Editing a nanobody against ribosomal protein uL24

The target was bacterial uL24, a protein of the large ribosomal subunit. The binding site lay mostly along its strands, with a few neighboring loops, and mixed hydrophobic side chains with charged and polar ones.

Target sequence: MKIKTGDKVKVLSGREEVKGKVGKVIQVMHNKKSKKDYVVVEGVNMRKKHIRAGRGQAGQIVELPAPIHISNVMLIDPKTNKPTRVSYTQEGGEKKRIAKKSGEFLD

Starting nanobody (VHH), 116 residues: QLQLVESGGGLVQAGGSLRLSCTASGSALLMGWFRQGPGKEREFVAYIYVYDGKTYYADSVKGRFTISRDNAKNTLYLQMNSLKSEDTAVYYCAALPNFFSDELVWGKGTRVTVSS

Backbone model:
Amino acid sequence: MKIKTGDKVKVLSGREEVKGKVGKVIQVMHNKKSKKDYVVVEGVNMRKKHIRAGRGQAGQIVELPAPIHISNVMLIDPKTNKPTRVSYTQEGGEKKRIAKKSGEFLD
Amino acid sequence: QLQLVESGGGLVQAGGSLRLSCTASGSALLMGWFRQGPGKEREFVAYIYVYDGKTYYADSVKGRFTISRDNAKNTLYLQMNSLKSEDTAVYYCAALPNFFSDELVWGKGTRVTVSS
């Protein structure tokens, strides 16, 4: 199921500090080699990362939300505020996402 | 590939102000400004977390510079006030596109010259 930036999701599985948390998707990422999709969720799965500015430059340590495999999250229906699976319908020649349980459009 | 385009550099008198802009072609987790003065190595100026807007500044610019972002325009700003001659540098926009990236993406830079 396709999750988009801006969606609200619940983390269904993983480490205890992230399992069950809800947040907004800030990035959707695709690994071309493994063909796996990941999401980055605001405030969830925070890890420190050392970022270098260049040769001889002192680095910066920043905290960033690390990716979560898309199979480990479930979209929160913005109308019902409950987890939902995603289905699709054709409208105006474009594929539209629908919350499967409520039938509400997600786009 | 994420691309960054800076603008707004120029010549300004000491004590003056200047606003730099950087438009990004894609998403990033973190955006910031670095600078390289004559004969110096590139140094950190400021960065902002894209997702929550928290900001961080080098000590040398705190209280004088303000980093901000317009999410709708995907544009990063640096408001530089109370400019000093030591602020003379090429200013670079930088971004971390995603968590898997180990390297910052850089713009071409915009030159700021502060005359006394």

All structures and binding outcomes here were computed, and none came from an assay. Numbering is sequential along each chain and follows no antibody scheme. Each round edited the best design so far, called the template.

Round 1. Relative to the template, the design with F to D at position 99 was predicted to bind worse. The binder's F99 had rested against the target's R47, L64, A66 and P67, with a hydrogen bond from its backbone to target K49. With aspartate there, the binder could not be placed reliably. A short, charged side chain was presumably a poor substitute for a ring on this largely nonpolar patch, even with positive residues nearby. The edit was dropped.

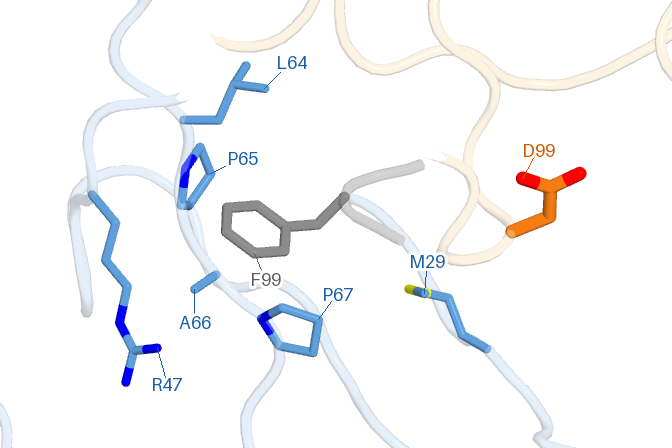
F to D at 99, laid onto the earlier pose, with the old side chain in gray, the new one in orange and target residues, including R47, L64 and P67, in blue. Here and below, any dashes link polar atoms that lie close in one sampled model; only those that persist from model to model count as bonds in the text.

Round 2. The variant with L to E at position 96 looked like neither a better nor a worse binder in the prediction. Leucine had packed against target K49 and I51, whereas glutamate formed a salt bridge with K49. The binder's E41 and R42 also met target Q57 and A53, respectively. The gains may simply have offset the lost packing, and the template kept its leucine.

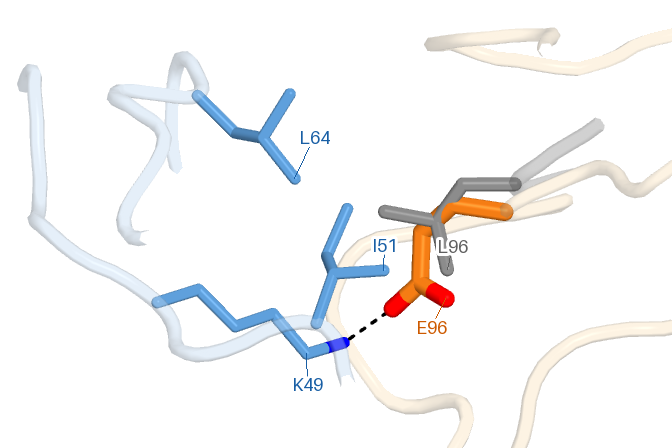
L to E at 96, beside target K49, I51 and L64.

Round 3. When L to F at position 29 and Y to L at position 51 were modeled together, the complex was destabilized. Binder L29 had contacted target I26, Q27 and L64, while Y51 had covered target I26, E42 and P65 and hydrogen bonded to the backbone of E63. No dependable pose emerged for the variant. Crowding at 29 or the loss of a ring at 51 could have been responsible, and neither edit was kept.

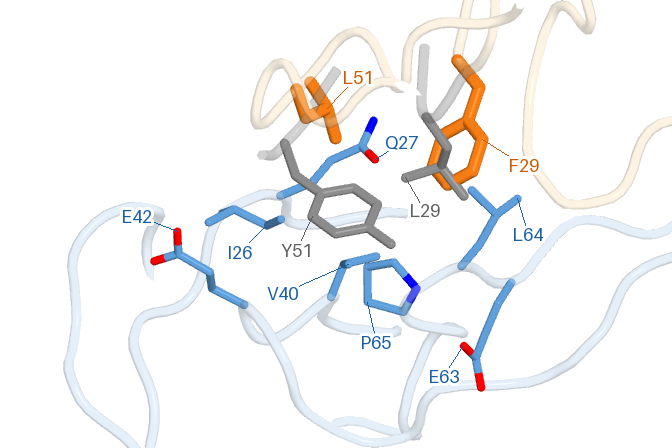
L to F at 29 and Y to L at 51, near target I26, Q27, E42 and P65.

Round 4. For A to S at position 28 with V to T at position 50, the prediction was improved binding. Position 28 only grazed target Q27 before and after, and position 50 had no lasting contact in either form. Elsewhere, binder S27 and Y51 lost their hydrogen bonds to the target, and Y49 came away from target V62. The contacts did not explain the gain. Both edits entered the template.

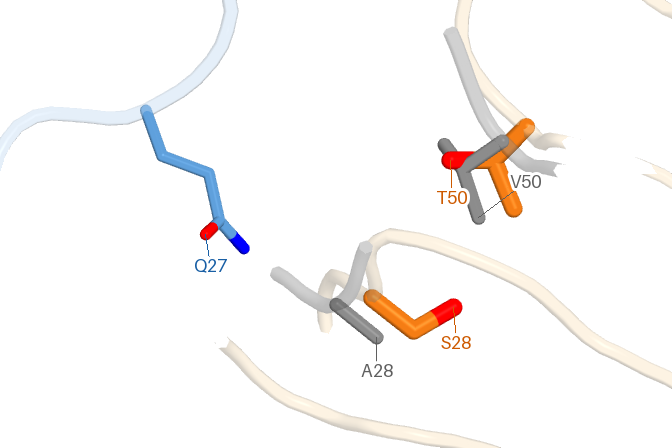
A to S at 28 and V to T at 50, with target Q27.

Round 5. With D to E at position 102, the design was expected to bind about as well as the template. Aspartate had made a salt bridge with target K49 and a backbone-to-backbone hydrogen bond with target R52. The longer glutamate only brushed those residues, which suggested that the two bonds added little overall. D102 stayed.

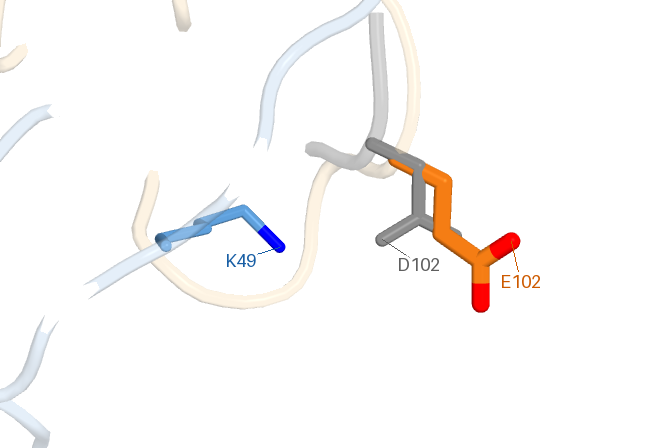
D to E at 102, beside target K49.

Round 6. The variant with L to H at position 29 and F to D at position 100 looked like a far worse binder in the model, and it had no trustworthy pose. In the template, leucine had lain against target I26, Q27 and L64, and phenylalanine against target M29 and P67. Both edits put polar groups where hydrophobic ones had packed, a likely cost that could not be divided between them. Both were discarded.

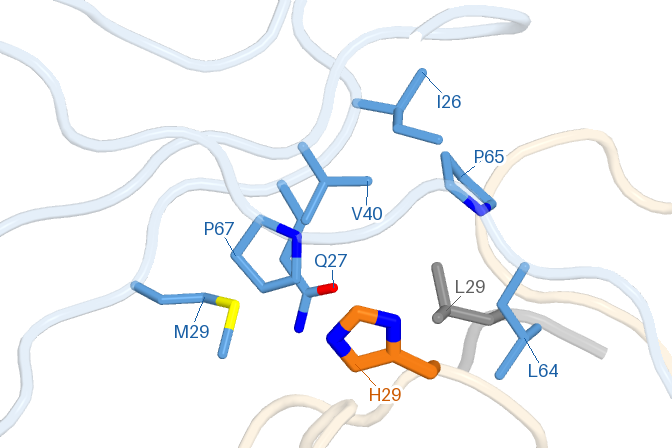
L to H at 29, near target I26, Q27, V40 and L64.

Round 7. When Y to W at position 51 and F to Y at position 100 were modeled, the complex was stabilized. W51 kept the contacts with target I26, E42 and P65 and also reached L64, while Y100 sat on target M29 and P67 as phenylalanine had. Binder S27 regained its hydrogen bond to target Q27, and Y49 shifted its packing from target E63 to V62. Tryptophan's broader ring was a plausible source of the gain, though it was not tested alone. Both edits were carried forward.

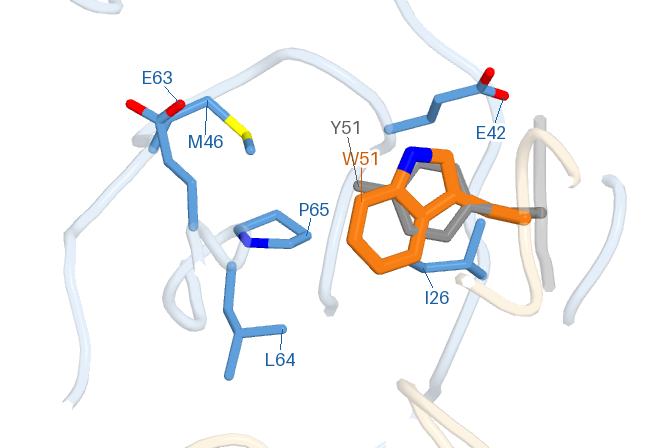
Y to W at 51, among target I26, E42, L64 and P65.

Round 8. Relative to the template, the design with S to A at position 28 and W to Y at position 51 was predicted to bind worse. Position 28 still only skimmed target Q27. Tyrosine recovered its hydrogen bond to the backbone of target E63 but lost touch with L64. This hinted that wider packing was worth more than that bond, although the edit at 28 may also have mattered. S28 and W51 remained.

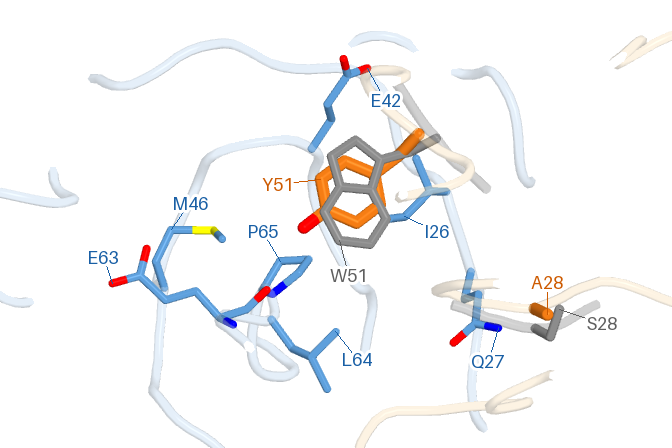
W to Y at 51 and S to A at 28, near target I26, Q27, E63 and L64.

Round 9. The variant with P to L at position 97 and F to M at position 99 looked level with the template in predicted binding. L97 preserved the backbone hydrogen bond to target Q27. M99 kept all of phenylalanine's contacts and added packing against target K49, while binder L96 and L104 came off target I51. Methionine, being large and nonpolar, seemed able to stand in for the ring in this pairing. The template was unchanged.

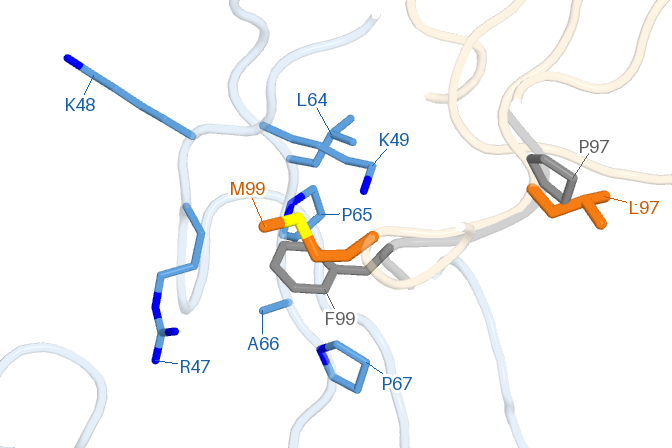
F to M at 99 and P to L at 97, with target R47, K49, L64 and P67.

Round 10. For Y to Q at position 49, the computed verdict was essentially unchanged binding. Tyrosine had leaned on target V62 and hydrogen bonded to the backbone of E63, a residue that glutamine hardly reached. Binder L30 picked up a contact with target L64. Either that compensated or the tyrosine had contributed little, and the edit was not adopted.

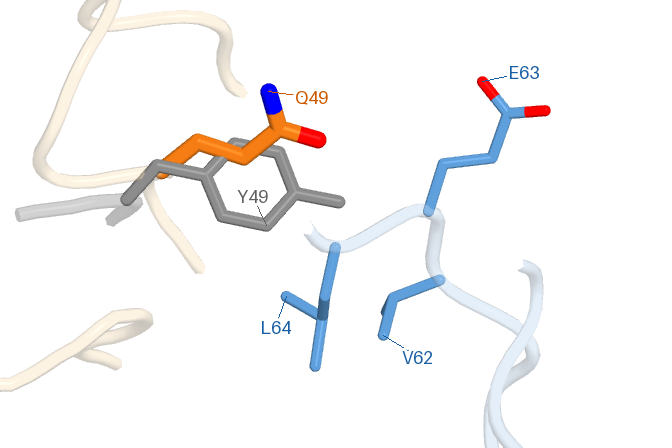
Y to Q at 49, beside target V62, E63 and L64.

Round 11. When N to H at position 98 and F to Q at position 99 were modeled, the complex was destabilized. H98 touched target M29 just as asparagine had. Q99 retained the backbone hydrogen bond to target K49 and contacts with L64, A66 and P67, but lost R47. A polar amide probably suited that surface less well than a ring, though histidine could have shared the blame. Both edits were set aside.

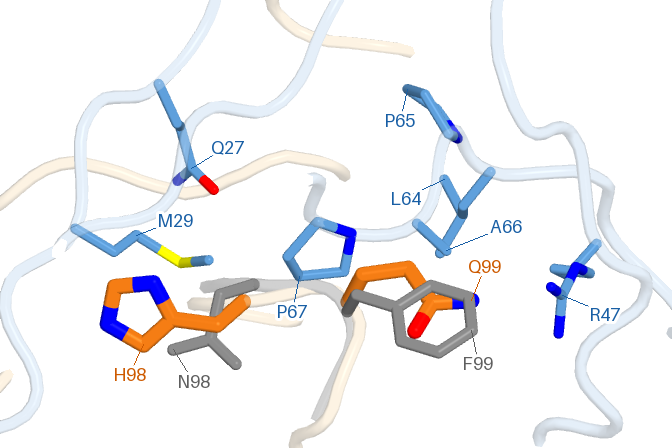
F to Q at 99 and N to H at 98, near target M29, R47, L64 and P67.

Round 12. With P to G at position 97 and N to L at position 98, the design was expected to bind much like the template. Proline's backbone hydrogen bond to target Q27 and asparagine's contact with target M29 both disappeared, and neither new residue engaged the target consistently. Binder L29 also traded target L64 for V40. Positions 97 and 98 thus appeared fairly tolerant, but the template stayed as it was.

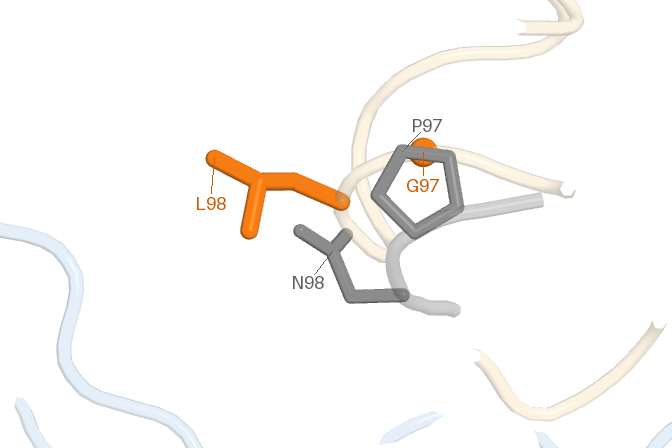
N to L at 98 and P to G at 97, with the old binder laid onto the new pose and no target residue near enough to draw.

Round 13. The variant with Y to L at position 47 and W to I at position 51 looked like a worse binder in the prediction. Position 47 moved from target V62 to target I51 and Q60. The binder's new isoleucine held on to target I26 and E42 but not L64 or P65. The whole pose shifted, and binder L29 left target I26 and Q27. One or both rings may have helped to seat the nanobody, and both were retained.

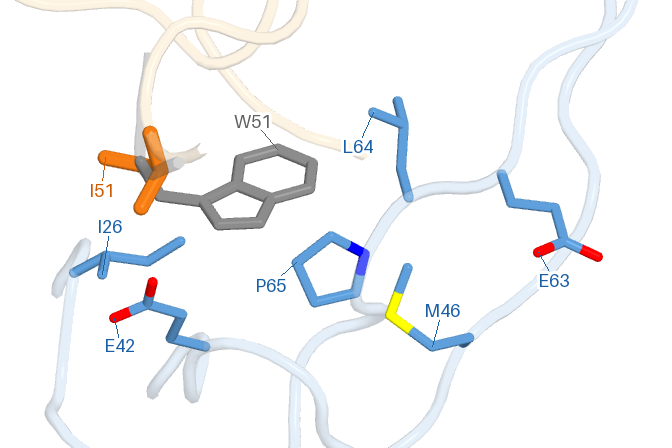
W to I at 51, among target I26, E42, L64 and P65.

Round 14. When W to H at position 51 and F to E at position 99 were modeled, the complex was greatly destabilized, with no convincing placement of the binder. Between them, the old rings had covered the target from L64 to P67, along with I26, E42 and R47. A smaller polar ring and a carboxylate presumably could not replace that hydrophobic cover. Neither was kept.

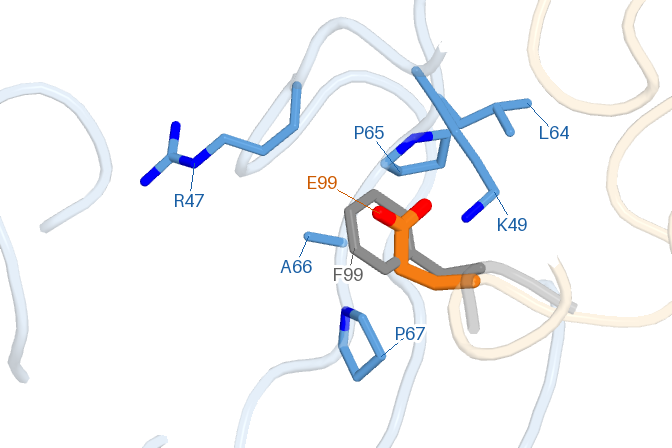
F to E at 99, near target R47, K49, L64 and P67.

Round 15. For S to N at position 28 with F to N at position 99, the prediction was weakened binding. N28 lost even the faint contact with target Q27. N99 gave up phenylalanine's packing and backbone hydrogen bond, merely grazing target Q27 and M29, and binder L29 slipped off target I26 and L64. Asparagine was probably too short and polar for position 99, though its effect was not isolated. The pair was rejected.

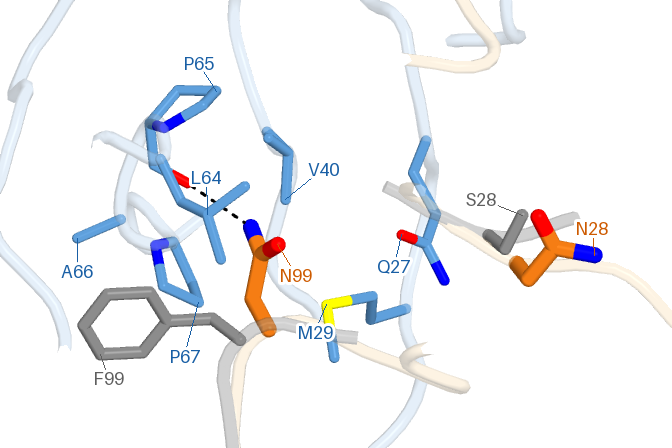
F to N at 99 and S to N at 28, with target Q27, M29, L64 and P67.

Round 16. Relative to the template, the design with Y to R at position 49 was predicted to bind better. Arginine kept the contact with target V62 and the hydrogen bond to the backbone of E63, and added packing against L64, which binder L29 released. Binder Y47, Y56 and L96 gained contacts with target Q60, V62 and K49, respectively. No salt bridge appeared, so the benefit may have come from a long side chain that could both lie along the strand and bond to it. R49 joined the template.

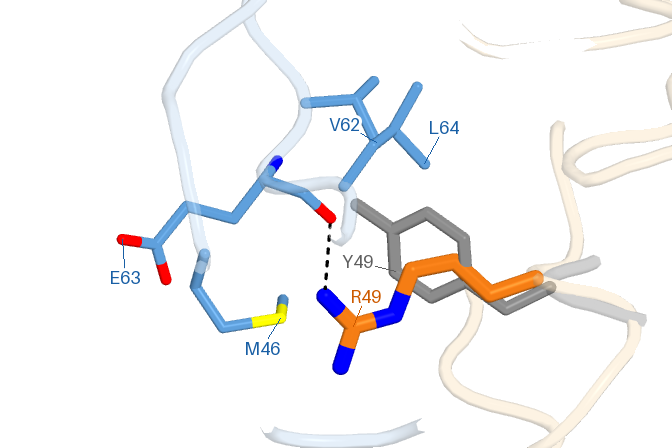
Y to R at 49, beside target M46, V62, E63 and L64.

Round 17. The variant with L to W at position 30 and F to Q at position 99 looked like a far worse binder in the model. W30 added target I51 to leucine's contact with V62. Q99 lost target R47 and A66 but gained M29 and a hydrogen bond to the backbone of P65. Meanwhile, binder R49 lost its hold on target V62 and E63. The bulky tryptophan may have disturbed R49, compounding the cost of a polar residue at 99. Both edits were dropped.

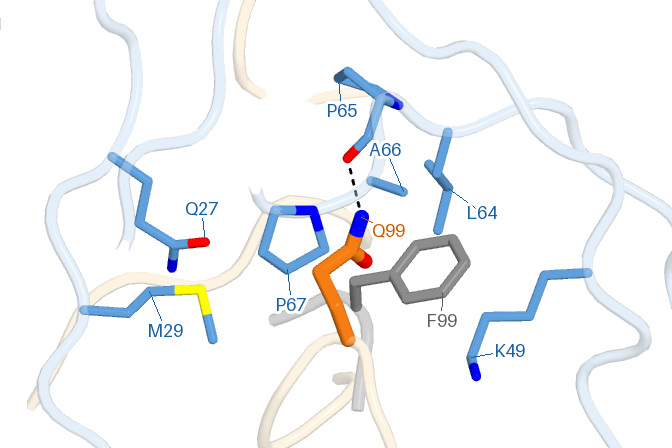
F to Q at 99, near target M29, K49, L64, P65 and P67.

Round 18. When L to H at position 104 was modeled, the complex was largely unaffected. Leucine had packed against target I51, whereas histidine made only glancing contact with I51, R52 and A53. That packing seemed to matter little, and L104 stayed.

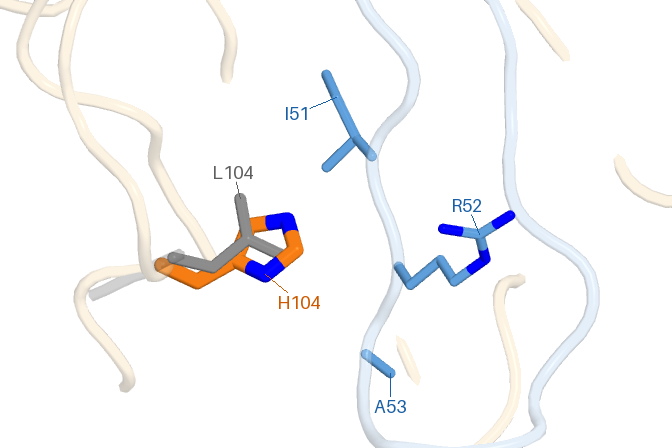
L to H at 104, beside target I51, R52 and A53.

Round 19. For F to R at position 99, the computed result was weaker binding. Arginine lost target R47 but kept L64, A66 and P67, spread onto M29, V40, K49 and P65, and added hydrogen bonds to Q27 and P65. It also brought its positive charge close to target K49. Repulsion and the cost of burying a charge probably outweighed the extra contacts, even with a salt bridge from binder D102 to that lysine. F99 was retained.

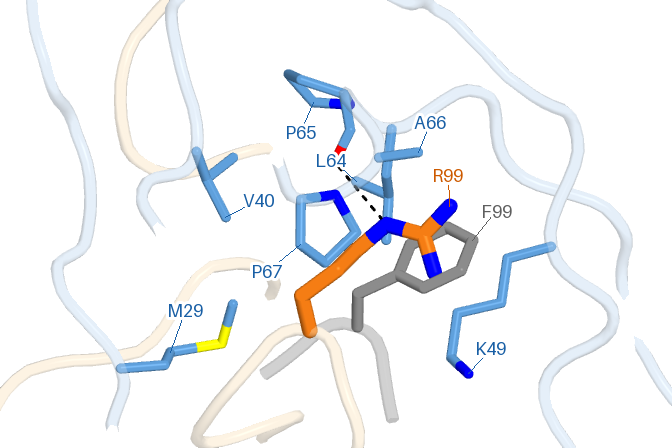
F to R at 99, among target M29, V40, K49, L64 and P67.

The best design overall was the template from round 16, which was predicted to bind far better than the start. It carried A to S at position 28, Y to R at 49, V to T at 50, Y to W at 51 and F to Y at 100.

Final sequence: QLQLVESGGGLVQAGGSLRLSCTASGSSLLMGWFRQGPGKEREFVAYIRTWDGKTYYADSVKGRFTISRDNAKNTLYLQMNSLKSEDTAVYYCAALPNFYSDELVWGKGTRVTVSS

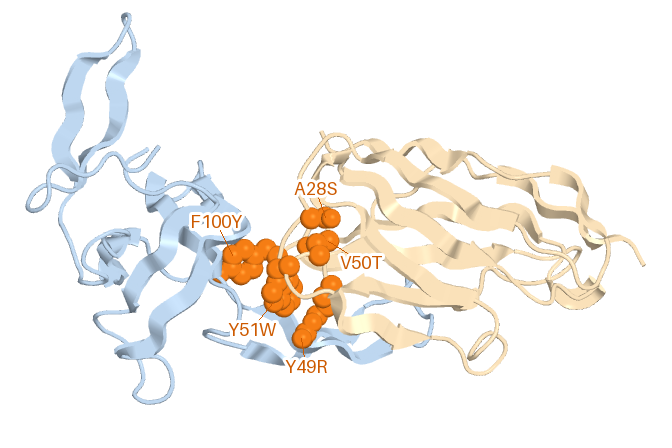
The whole final complex, with the target in pale blue, the binder in pale orange and side chains that differ from the start as orange spheres.

The predictions favored a binder that covered the target's V62 to P67 stretch, and nearby I26 and M29, with large, mostly nonpolar side chains. The evidence was clearest at binder position 99, where phenylalanine was favored and methionine was tolerated in a paired edit. At position 49, arginine was the preferred residue, combining packing with a hydrogen bond to the target's backbone. Paired edits pointed, less firmly, to tryptophan at 51, aromatic rings at 47 and 100, and leucines at 29 and 30. S28 and T50 were favored together for no visible reason, while the edits at 96, 102 and 104, and the pair at 97 and 98, made little difference.

The main thing to avoid was a polar or charged side chain at 99, since every variant with one was predicted to bind worse, even when it made more contacts. Shrinking the side chain at 51, or making 29 and 100 polar together, also went with weaker predicted binding.